Fitting an antibody to a helix-turn-helix regulator

How does an antibody grip a surface where long, charged arginines lie among aromatic rings and small alanines? Charged groups need polar partners or water, while rings and methyl groups offer surfaces to cover. This is the problem posed by a largely helical site on a helix-turn-helix transcriptional regulator from Mycobacteriaceae.

The target sequence is: MAVPVPLTLETIMSTKDTLTSAEAAEMLGVSPSTLATYRYRGTSPKYTRIGHRTVVYSRRDVERYIKARDAAKAWRDKTR

The starting antibody Fv is: VH: EVQLVQSGAEVKKPGASVKVSCKASGYPFIFSAFHWVRQAPGQGLEWIGGIRALFGTTFYRRKFQGRVTMTADTSTSTVYMELSSLRSEDTAVYYCARELMSVPDYHVYWGQGTLVTVSS VL: DVQVTQSPSSLSASVGDRVTITCRSSQSIDDDYVKNLLSWYLHKPGKAPQLLIYEASKRASGVPDRFSGSGSGTDFTLTISSLQPEDFATYYCQQGGEGVWTFGQGTKVEIK

In silico complex, binder last:
């Protein structure tokens, strides 16, 4: 498939290092709306805003977030 | 239990800097957002800024931009706020707050407060 | 910048009274899922603030059910259904957004 623009959104999003909000939500196991709530609360994985309502995530940052979240859940389960 | 313990009261002269610490325990440090809020005598609560421990990302209220620095030390589970170029109107009780990042366990925990007095 | 205004600035009430405090934000978030990021705090002199309500209407853990919150968009209300002696304090609303907090100016609830 030929892409007429070298740095399109499609090209950026095809790398395994960059995720759409939907892809990040899927990795997190939450809905896109829940992930949006996290962004507005300031408690989401780190993201880059690239358009009016469009954000992207680093796969590495999402993975770091999941690891931290899972550790927090394990801690809560042990201290109940 | 989640606890936040802040450093002790400080007395400073105008033009000096102050660095207040907030040691967190009870919840994994890295999965929290921390905030600093102050209350001057006779005034309401005023948000200064915040830091996310996992990424080190900081947000400062514009009024404090250039005078405040917030840092997190994961190895000691401690966050810091440093305020420079102090003025008498910076006299206040400074609180750290810890926002737990997941639902349904959302909660905000607060330190005991640190009185900073700026006087000549 | 978001501005948050409370009303009234103070009120006098007796134990057992129903108390209502309102909060108005200068901006609403144009997203149905995030438009209710408003919290209510109780604050007494010499004590740390205490979270009462988050997401406009959800009670924080350990908060008595006499405290309730409502509203959406730019207009929000905290109600104390039957004021108790320990409820005399200053109340703050706080709007969050993308890591930023904005407090209202506070409402002092005093004993009549």
């Amino acid at each position: 498939m030929a892409v007429p623009v070298p740095l399109t959104l499609e090209t950026i999003m095809s790398t395994k290092d960059t995720l759409t909000s939907a892809e990040a939500a899927e990795m997190l196991g939450v809905s896109p709306s829940t992930l949006a709530t996290y962004r507005y609360r300031g408690t989401s994985p780190k993201y880059t805003r690239i358009g009016h309502r469009t954000v992207v995530y680093s796969r590495r940052d999402v993975e770091r977030y999941i690891k931290a979240r899972d550790a927090a859940k394990a801690w809560r389960d042990k201290t109940r | 239990e989640v606890q936040l313990v802040q450093s002790g009261a400080e007395v400073k002269k105008p033009g000096a800097s102050v660095k207040v610490s907030c040691k967190a325990s009870g919840y994994p440090f890295i999965f929290s957002a921390f905030h600093w809020v102050r209350q001057a005598p006779g005034q309401g609560l005023e948000w200064i800024g915040g830091i996310r421990a996992l990424f080190g990302t900081t947000f400062y209220r514009r009024k404090f931009q250039g005078r405040v620095t917030m840092t997190a030390d994961t190895s000691t589970s401690t966050v810091y706020m440093e305020l420079s170029s102090l003025r008498s109107e910076d006299t206040a009780v400074y609180y750290c707050a810890r926002e737990l990042m997941s639902v349904p366990d959302y909660h905000v925990y607060w330190g005991q407060g640190t009185l900073v007095t700026v006087s000549s | 910048d978001v501005q948050v205004t409370q009303s009234p600035s103070s009120l006098s009430a007796s134990v057992g009274d129903r108390v209502t405090i309102t909060c108005r934000s200068s901006q609403s978030i144009d997203d149905d899922y995030v438009k209710n990021l408003l919290s209510w705090y109780l604050h007494k002199p010499g004590k740390a603030p205490q979270l009462l309500i988050y997401e406009a209407s959800k009670r924080a853990s350990g908060v008595p059910d006499r405290f309730s919150g409502s509203g959406s968009g730019t207009d929000f209300t905290l109600t104390i259904s039957s004021l108790q002696p320990e409820d005399f304090a200053t109340y703050y609303c706080q709007q969050g957004g993308e890591g930023v907090w904005t407090f209202g100016q506070g409402t002092k609830v005093e004993i009549k």

Binder residues are marked HC for heavy chain or LC for light chain, and unmarked residues belong to the target. Numbering runs sequentially along each chain. All structures and outcomes here are computed rather than measured, so real binding may differ. Each design makes one replacement in the running best, which at first is the starting Fv.

What happens with LC G99S, in CDR-L3? Computed binding goes down, and the glycine stays. It only grazes Y40, R41 and G42, and the serine design cannot be placed reliably. There may be little room for a side chain, or the loop may need glycine's flexibility.

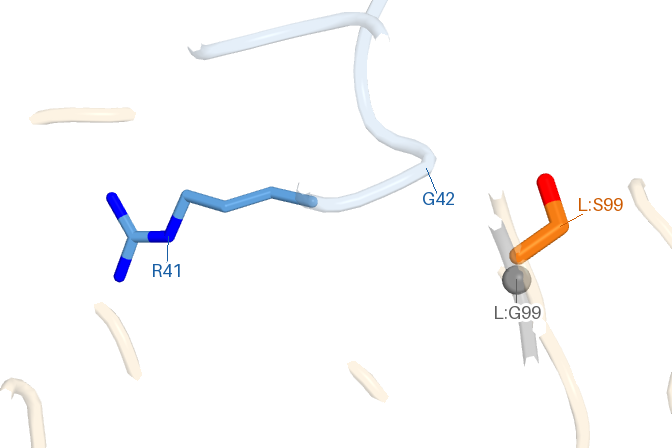
LC G99S is shown with the old side chain in gray, the new one in orange, and target R41 and G42 in blue. The close-ups each come from a single predicted structure, whose polar contacts are dashed; only those that persist from model to model count as bonds in the text.

How does HC L54H fare in CDR-H2? It scores far below the running best. Leucine rests against Y65 and A68 while its backbone hydrogen-bonds to R64. Histidine yields no trustworthy structure, but a polar ring plausibly suits this nonpolar patch of helix poorly.

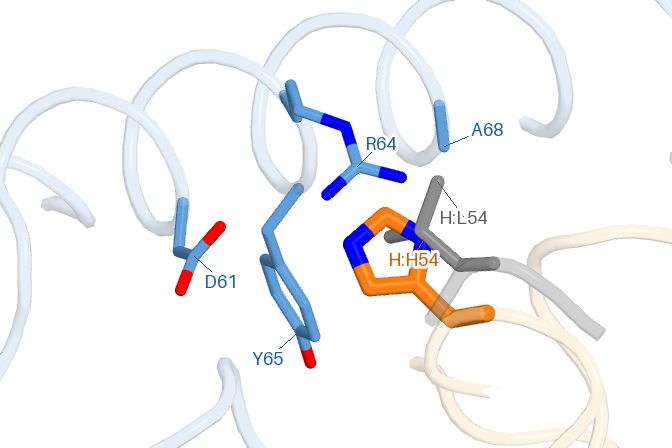
HC L54H is shown with target D61, R64, Y65 and A68.

What about HC F55R, next door? The predicted effect is strongly negative. Phenylalanine lies against P45, K46, D61 and R64, whereas the arginine's contacts are uncertain. Losing the ring and bringing a positive charge near K46 and R64 could both be costly.

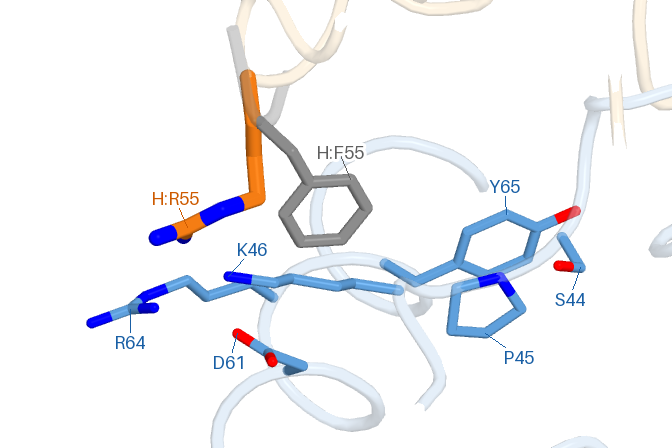
HC F55R appears with target S44, P45, K46, D61, R64 and Y65.

What does HC S102F do in CDR-H3? It is predicted to bind better and becomes the running best. Serine hardly reaches R76, but phenylalanine covers Y65, A68, R69 and A72, and its backbone hydrogen-bonds to R76. The small alanines probably leave room for a ring to settle against the helix. Nearby, HC F31 trades Y65 and R69 for A71. Farther off, LC D30 meets R53 and LC D31 forms a salt bridge with R39.

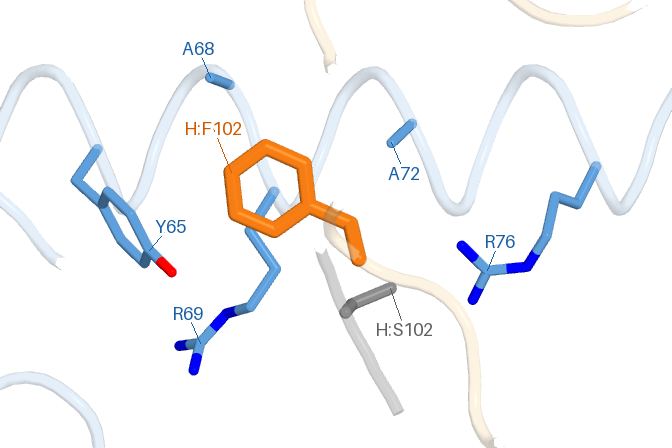
HC S102F is shown with target Y65, A68, R69, A72 and R76.

And if that ring gains a hydroxyl, through HC F102Y? Computed binding goes down sharply, so phenylalanine is retained. No dependable structure shows what becomes of its helix contacts. One possibility is that the hydroxyl finds neither space nor a hydrogen-bond partner.

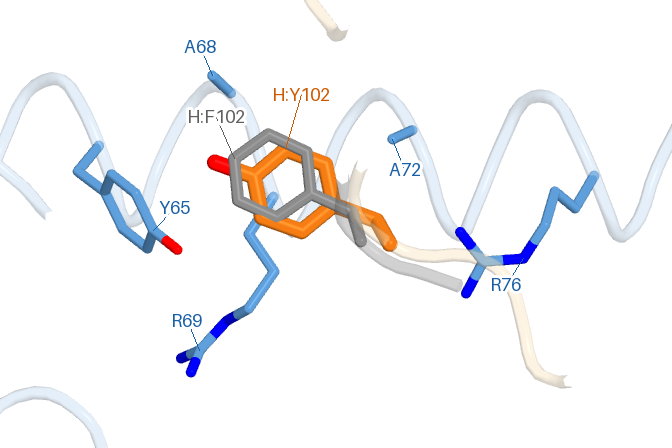
HC F102Y appears with target Y65, A68, R69, A72 and R76.

How does HC R52N, in CDR-H2, compare? It is computed to be favorable and is carried forward. Asparagine keeps arginine's hydrogen bond to the G42 backbone, though it no longer packs against that residue. Elsewhere, HC F55 picks up contact with D61, while the contacts of LC D30 with R53 and LC D31 with R39 lapse. A short, neutral side chain may supply the hydrogen bond at less cost beside an arginine-rich target.

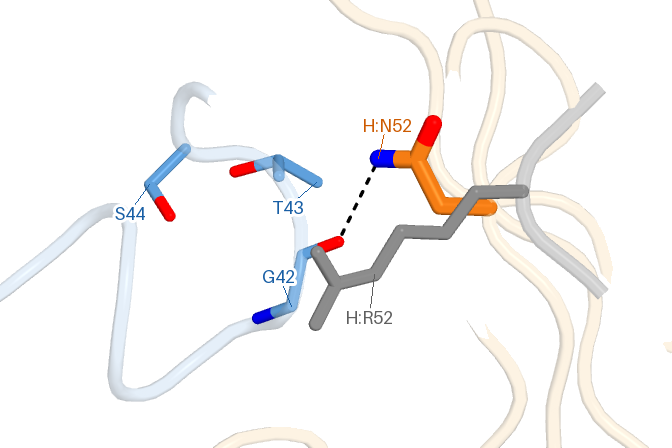
HC R52N is shown with target G42, T43 and S44.

What follows from LC Y33Q, in CDR-L1? Computed binding is about the same, and tyrosine stays. Tyrosine only brushes A36, while glutamine makes a backbone hydrogen bond to S33. LC E98 also stops packing against Y47, so small gains and losses may cancel.

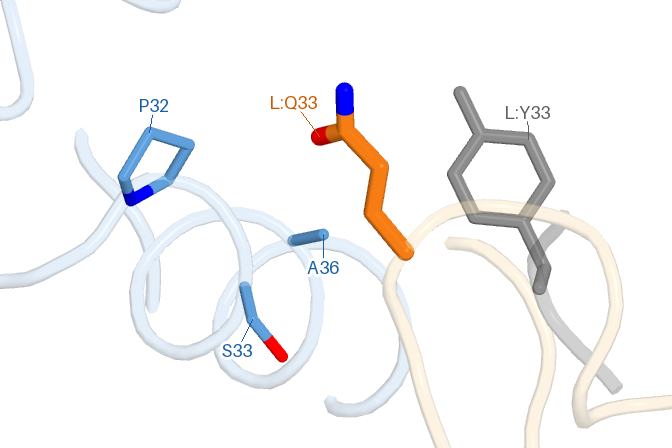
LC Y33Q is shown with target P32, S33 and A36, the old binder laid onto the new pose.

How does CDR-H3 take HC E99Y? The design scores level with the running best and is set aside. Tyrosine leans on R41 and T43, which glutamate scarcely reaches, and LC E98 again loses its packing against Y47. Closer contact at one position need not raise predicted affinity.

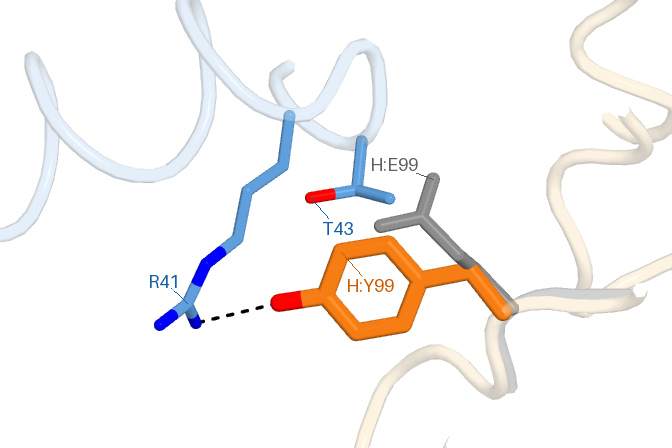
HC E99Y appears with target R41 and T43.

What is the effect of HC P28W, in CDR-H1? It is predicted to bind far worse. Proline sits against W75, and tryptophan touches both W75 and A71, so the contacts do not explain the drop. Proline's rigid backbone may help hold the loop in shape.

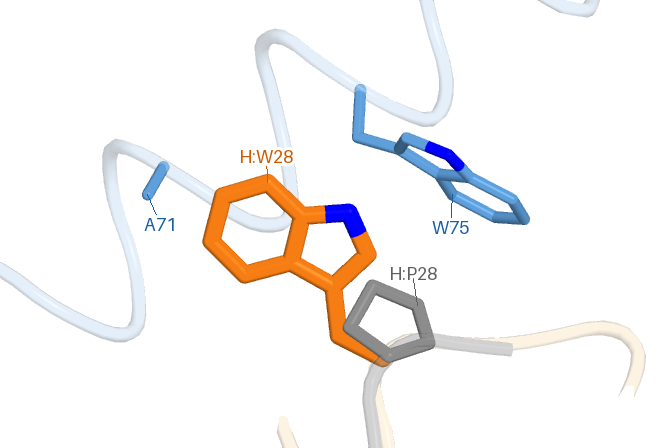
HC P28W is shown with target A71 and W75.

What if LC E98F puts a ring in place of a charge in CDR-L3? The predicted effect is roughly neutral, and glutamate remains. Glutamate touches and hydrogen-bonds to Y47 and forms a salt bridge with R49. Phenylalanine instead lies against R39, Y40 and R49, with a hydrogen bond between its backbone and that of Y40. The two arrangements seem to be of similar worth.

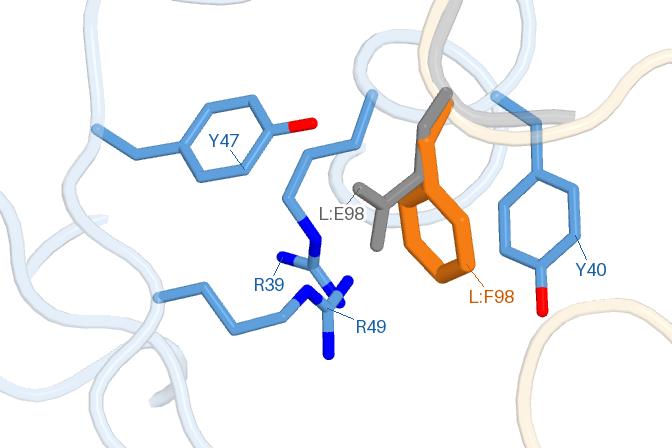
LC E98F appears with target R39, Y40, Y47 and R49.

How does HC F55Y fare in CDR-H2? It scores about even with the running best and is not adopted. Tyrosine keeps the packing against P45, K46, D61 and Y65, gives up R64, and hydrogen-bonds to the D61 backbone. Set beside the arginine result, this suggests that the aromatic ring is what matters.

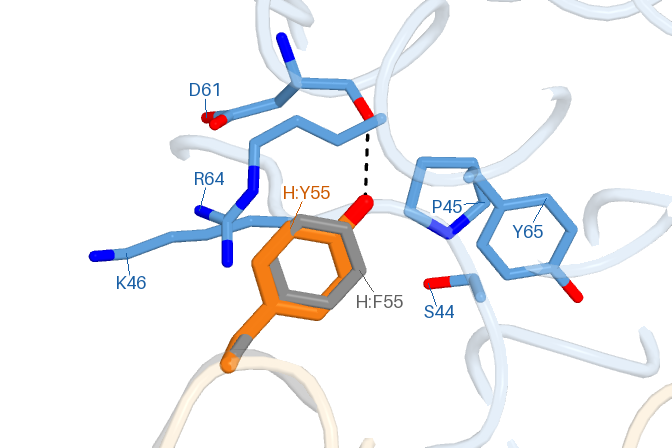
HC F55Y is shown with target S44, P45, K46, D61, R64 and Y65.

What comes of LC G96L, in CDR-L3? Computed binding goes up, making this the running best. Glycine only skims Y40, whereas leucine presses against R41. LC I29 and LC E98 also come to rest on Y40, and LC D30 forms a salt bridge with R53, although LC E98 stops packing against Y47. Arginine has a hydrocarbon stem as well as a charged tip, and leucine probably fills open space beside it.

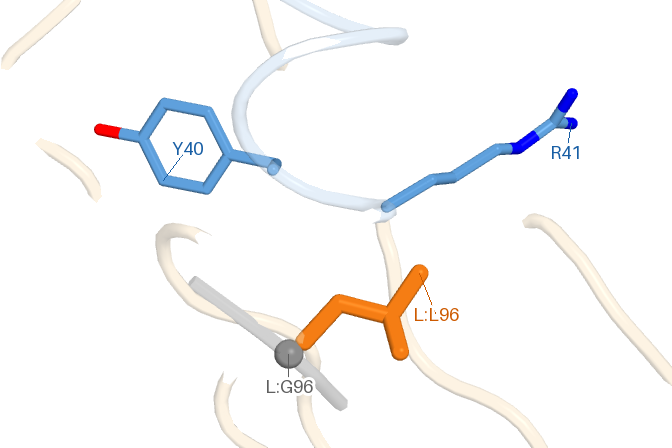
LC G96L appears with target Y40 and R41.

With that leucine in place, what does HC E99I do in CDR-H3? Predicted binding hardly moves, so glutamate stays. It now lies against both R41 and T43, while isoleucine keeps only T43. Meanwhile, LC D31 touches and hydrogen-bonds to Y40, and LC E98 gains a salt bridge with R39. As with tyrosine here, the negative charge appears dispensable.

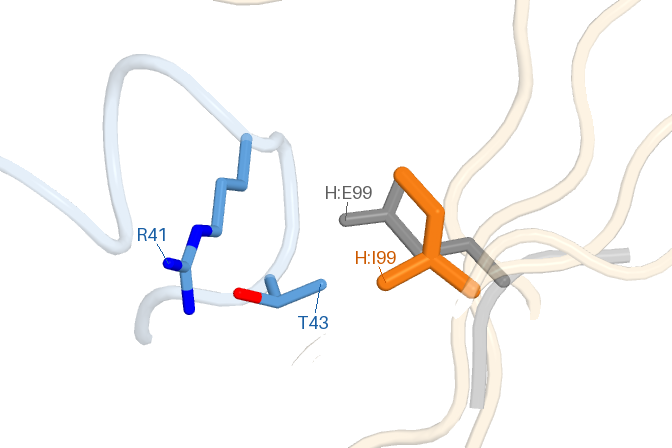
HC E99I is shown with target R41 and T43.

How does a branched side chain compare with a ring, in HC F102I? The replacement is computed to be highly unfavorable. Isoleucine reaches only R69, losing Y65, A68, A72 and the backbone hydrogen bond to R76. HC L54 gains packing against R64 and Y65, and LC D31 a hydrogen bond to Y40, but these evidently do not compensate. Together with serine and tyrosine, this suggests that the position needs a broad, flat side chain with no polar tip.

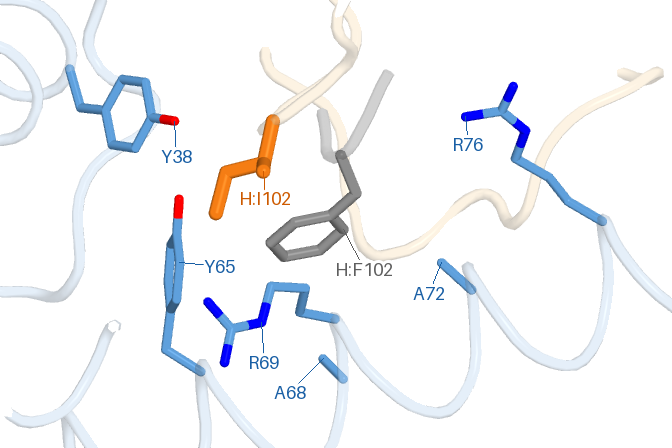
HC F102I appears with target Y38, Y65, A68, R69, A72 and R76.

What happens when LC L96I moves the branch point in CDR-L3? Computed binding is essentially unchanged, and leucine is kept. Both isomers rest against R41. At Y40, packing from LC I29 is lost and a hydrogen bond from LC D31 appears. Nonpolar bulk seems to count for more here than exact shape.

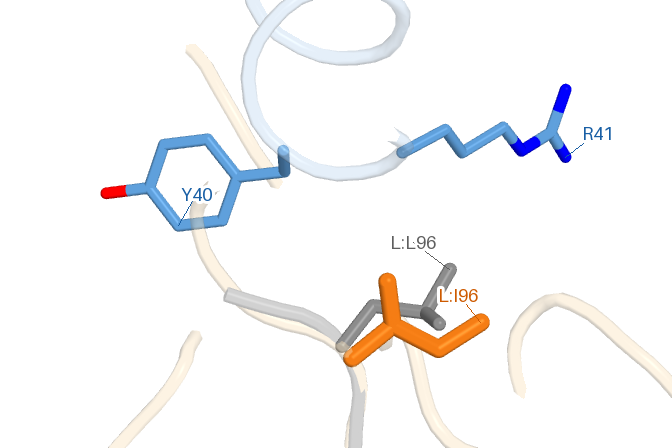
LC L96I is shown with target Y40 and R41.

What does HC F55Y do now that LC G96L is present? The predicted effect is again neutral, and phenylalanine stays. This time tyrosine preserves the packing against P45, K46, D61, R64 and Y65 while adding the hydrogen bond to the D61 backbone. That bond may merely repay the cost of taking the hydroxyl out of water.

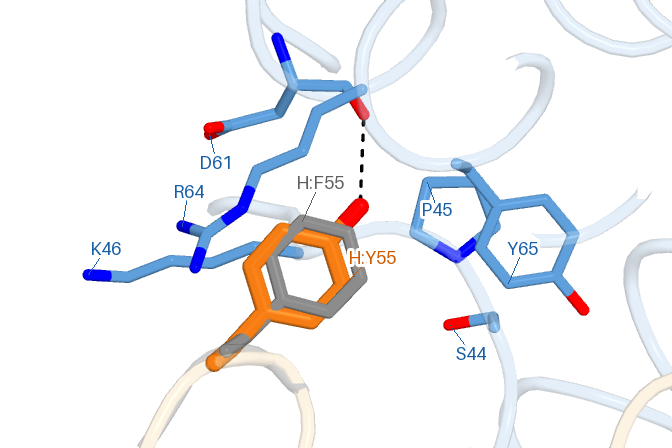
HC F55Y appears with target S44, P45, K46, D61, R64 and Y65.

The best design overall is HC S102F + HC R52N + LC G96L, which is predicted to bind far better than the start and has a confidently modelled interface.

Its sequence is: VH: EVQLVQSGAEVKKPGASVKVSCKASGYPFIFSAFHWVRQAPGQGLEWIGGINALFGTTFYRRKFQGRVTMTADTSTSTVYMELSSLRSEDTAVYYCARELMFVPDYHVYWGQGTLVTVSS VL: DVQVTQSPSSLSASVGDRVTITCRSSQSIDDDYVKNLLSWYLHKPGKAPQLLIYEASKRASGVPDRFSGSGSGTDFTLTISSLQPEDFATYYCQQLGEGVWTFGQGTKVEIK

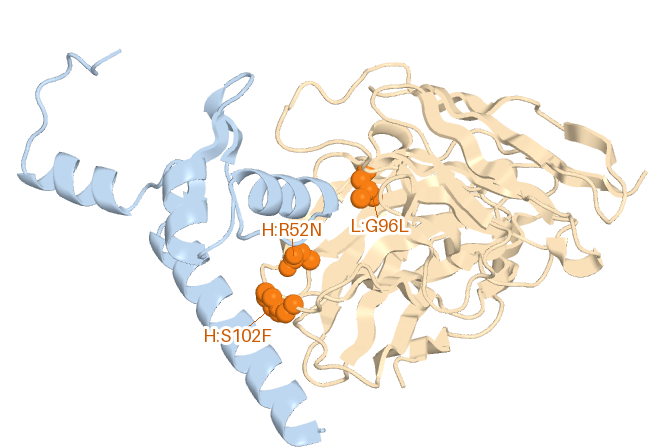
The whole final complex shows the target in pale blue, the binder in pale orange, and side chains that differ from the start as orange spheres.

What, then, does this target want from a binder? The predictions favor nonpolar cover along the helix from Y65 to W75, with phenylalanine at HC 102, leucine at HC 54 and proline at HC 28, accompanied by HC F31 and HC Y27. Beside P45 and K46, they favor phenylalanine or tyrosine at HC 55. Around Y40, R41 and G42, they favor a short, neutral hydrogen-bonding residue at HC 52, leucine or isoleucine at LC 96, and glycine at LC 99. Modelled salt bridges join LC E55 to R41, LC D30 to R53 and LC E98 to R49, though the last can be traded for aromatic packing. HC 99 and LC 33 also tolerate the alternatives tried.

The predictions argue against serine, tyrosine or isoleucine at HC 102, histidine at HC 54, arginine at HC 52 or HC 55, tryptophan at HC 28 and serine at LC 99. They favor side chains matched to the local shape and polarity, and often give no reward for an extra contact or hydrogen bond alone.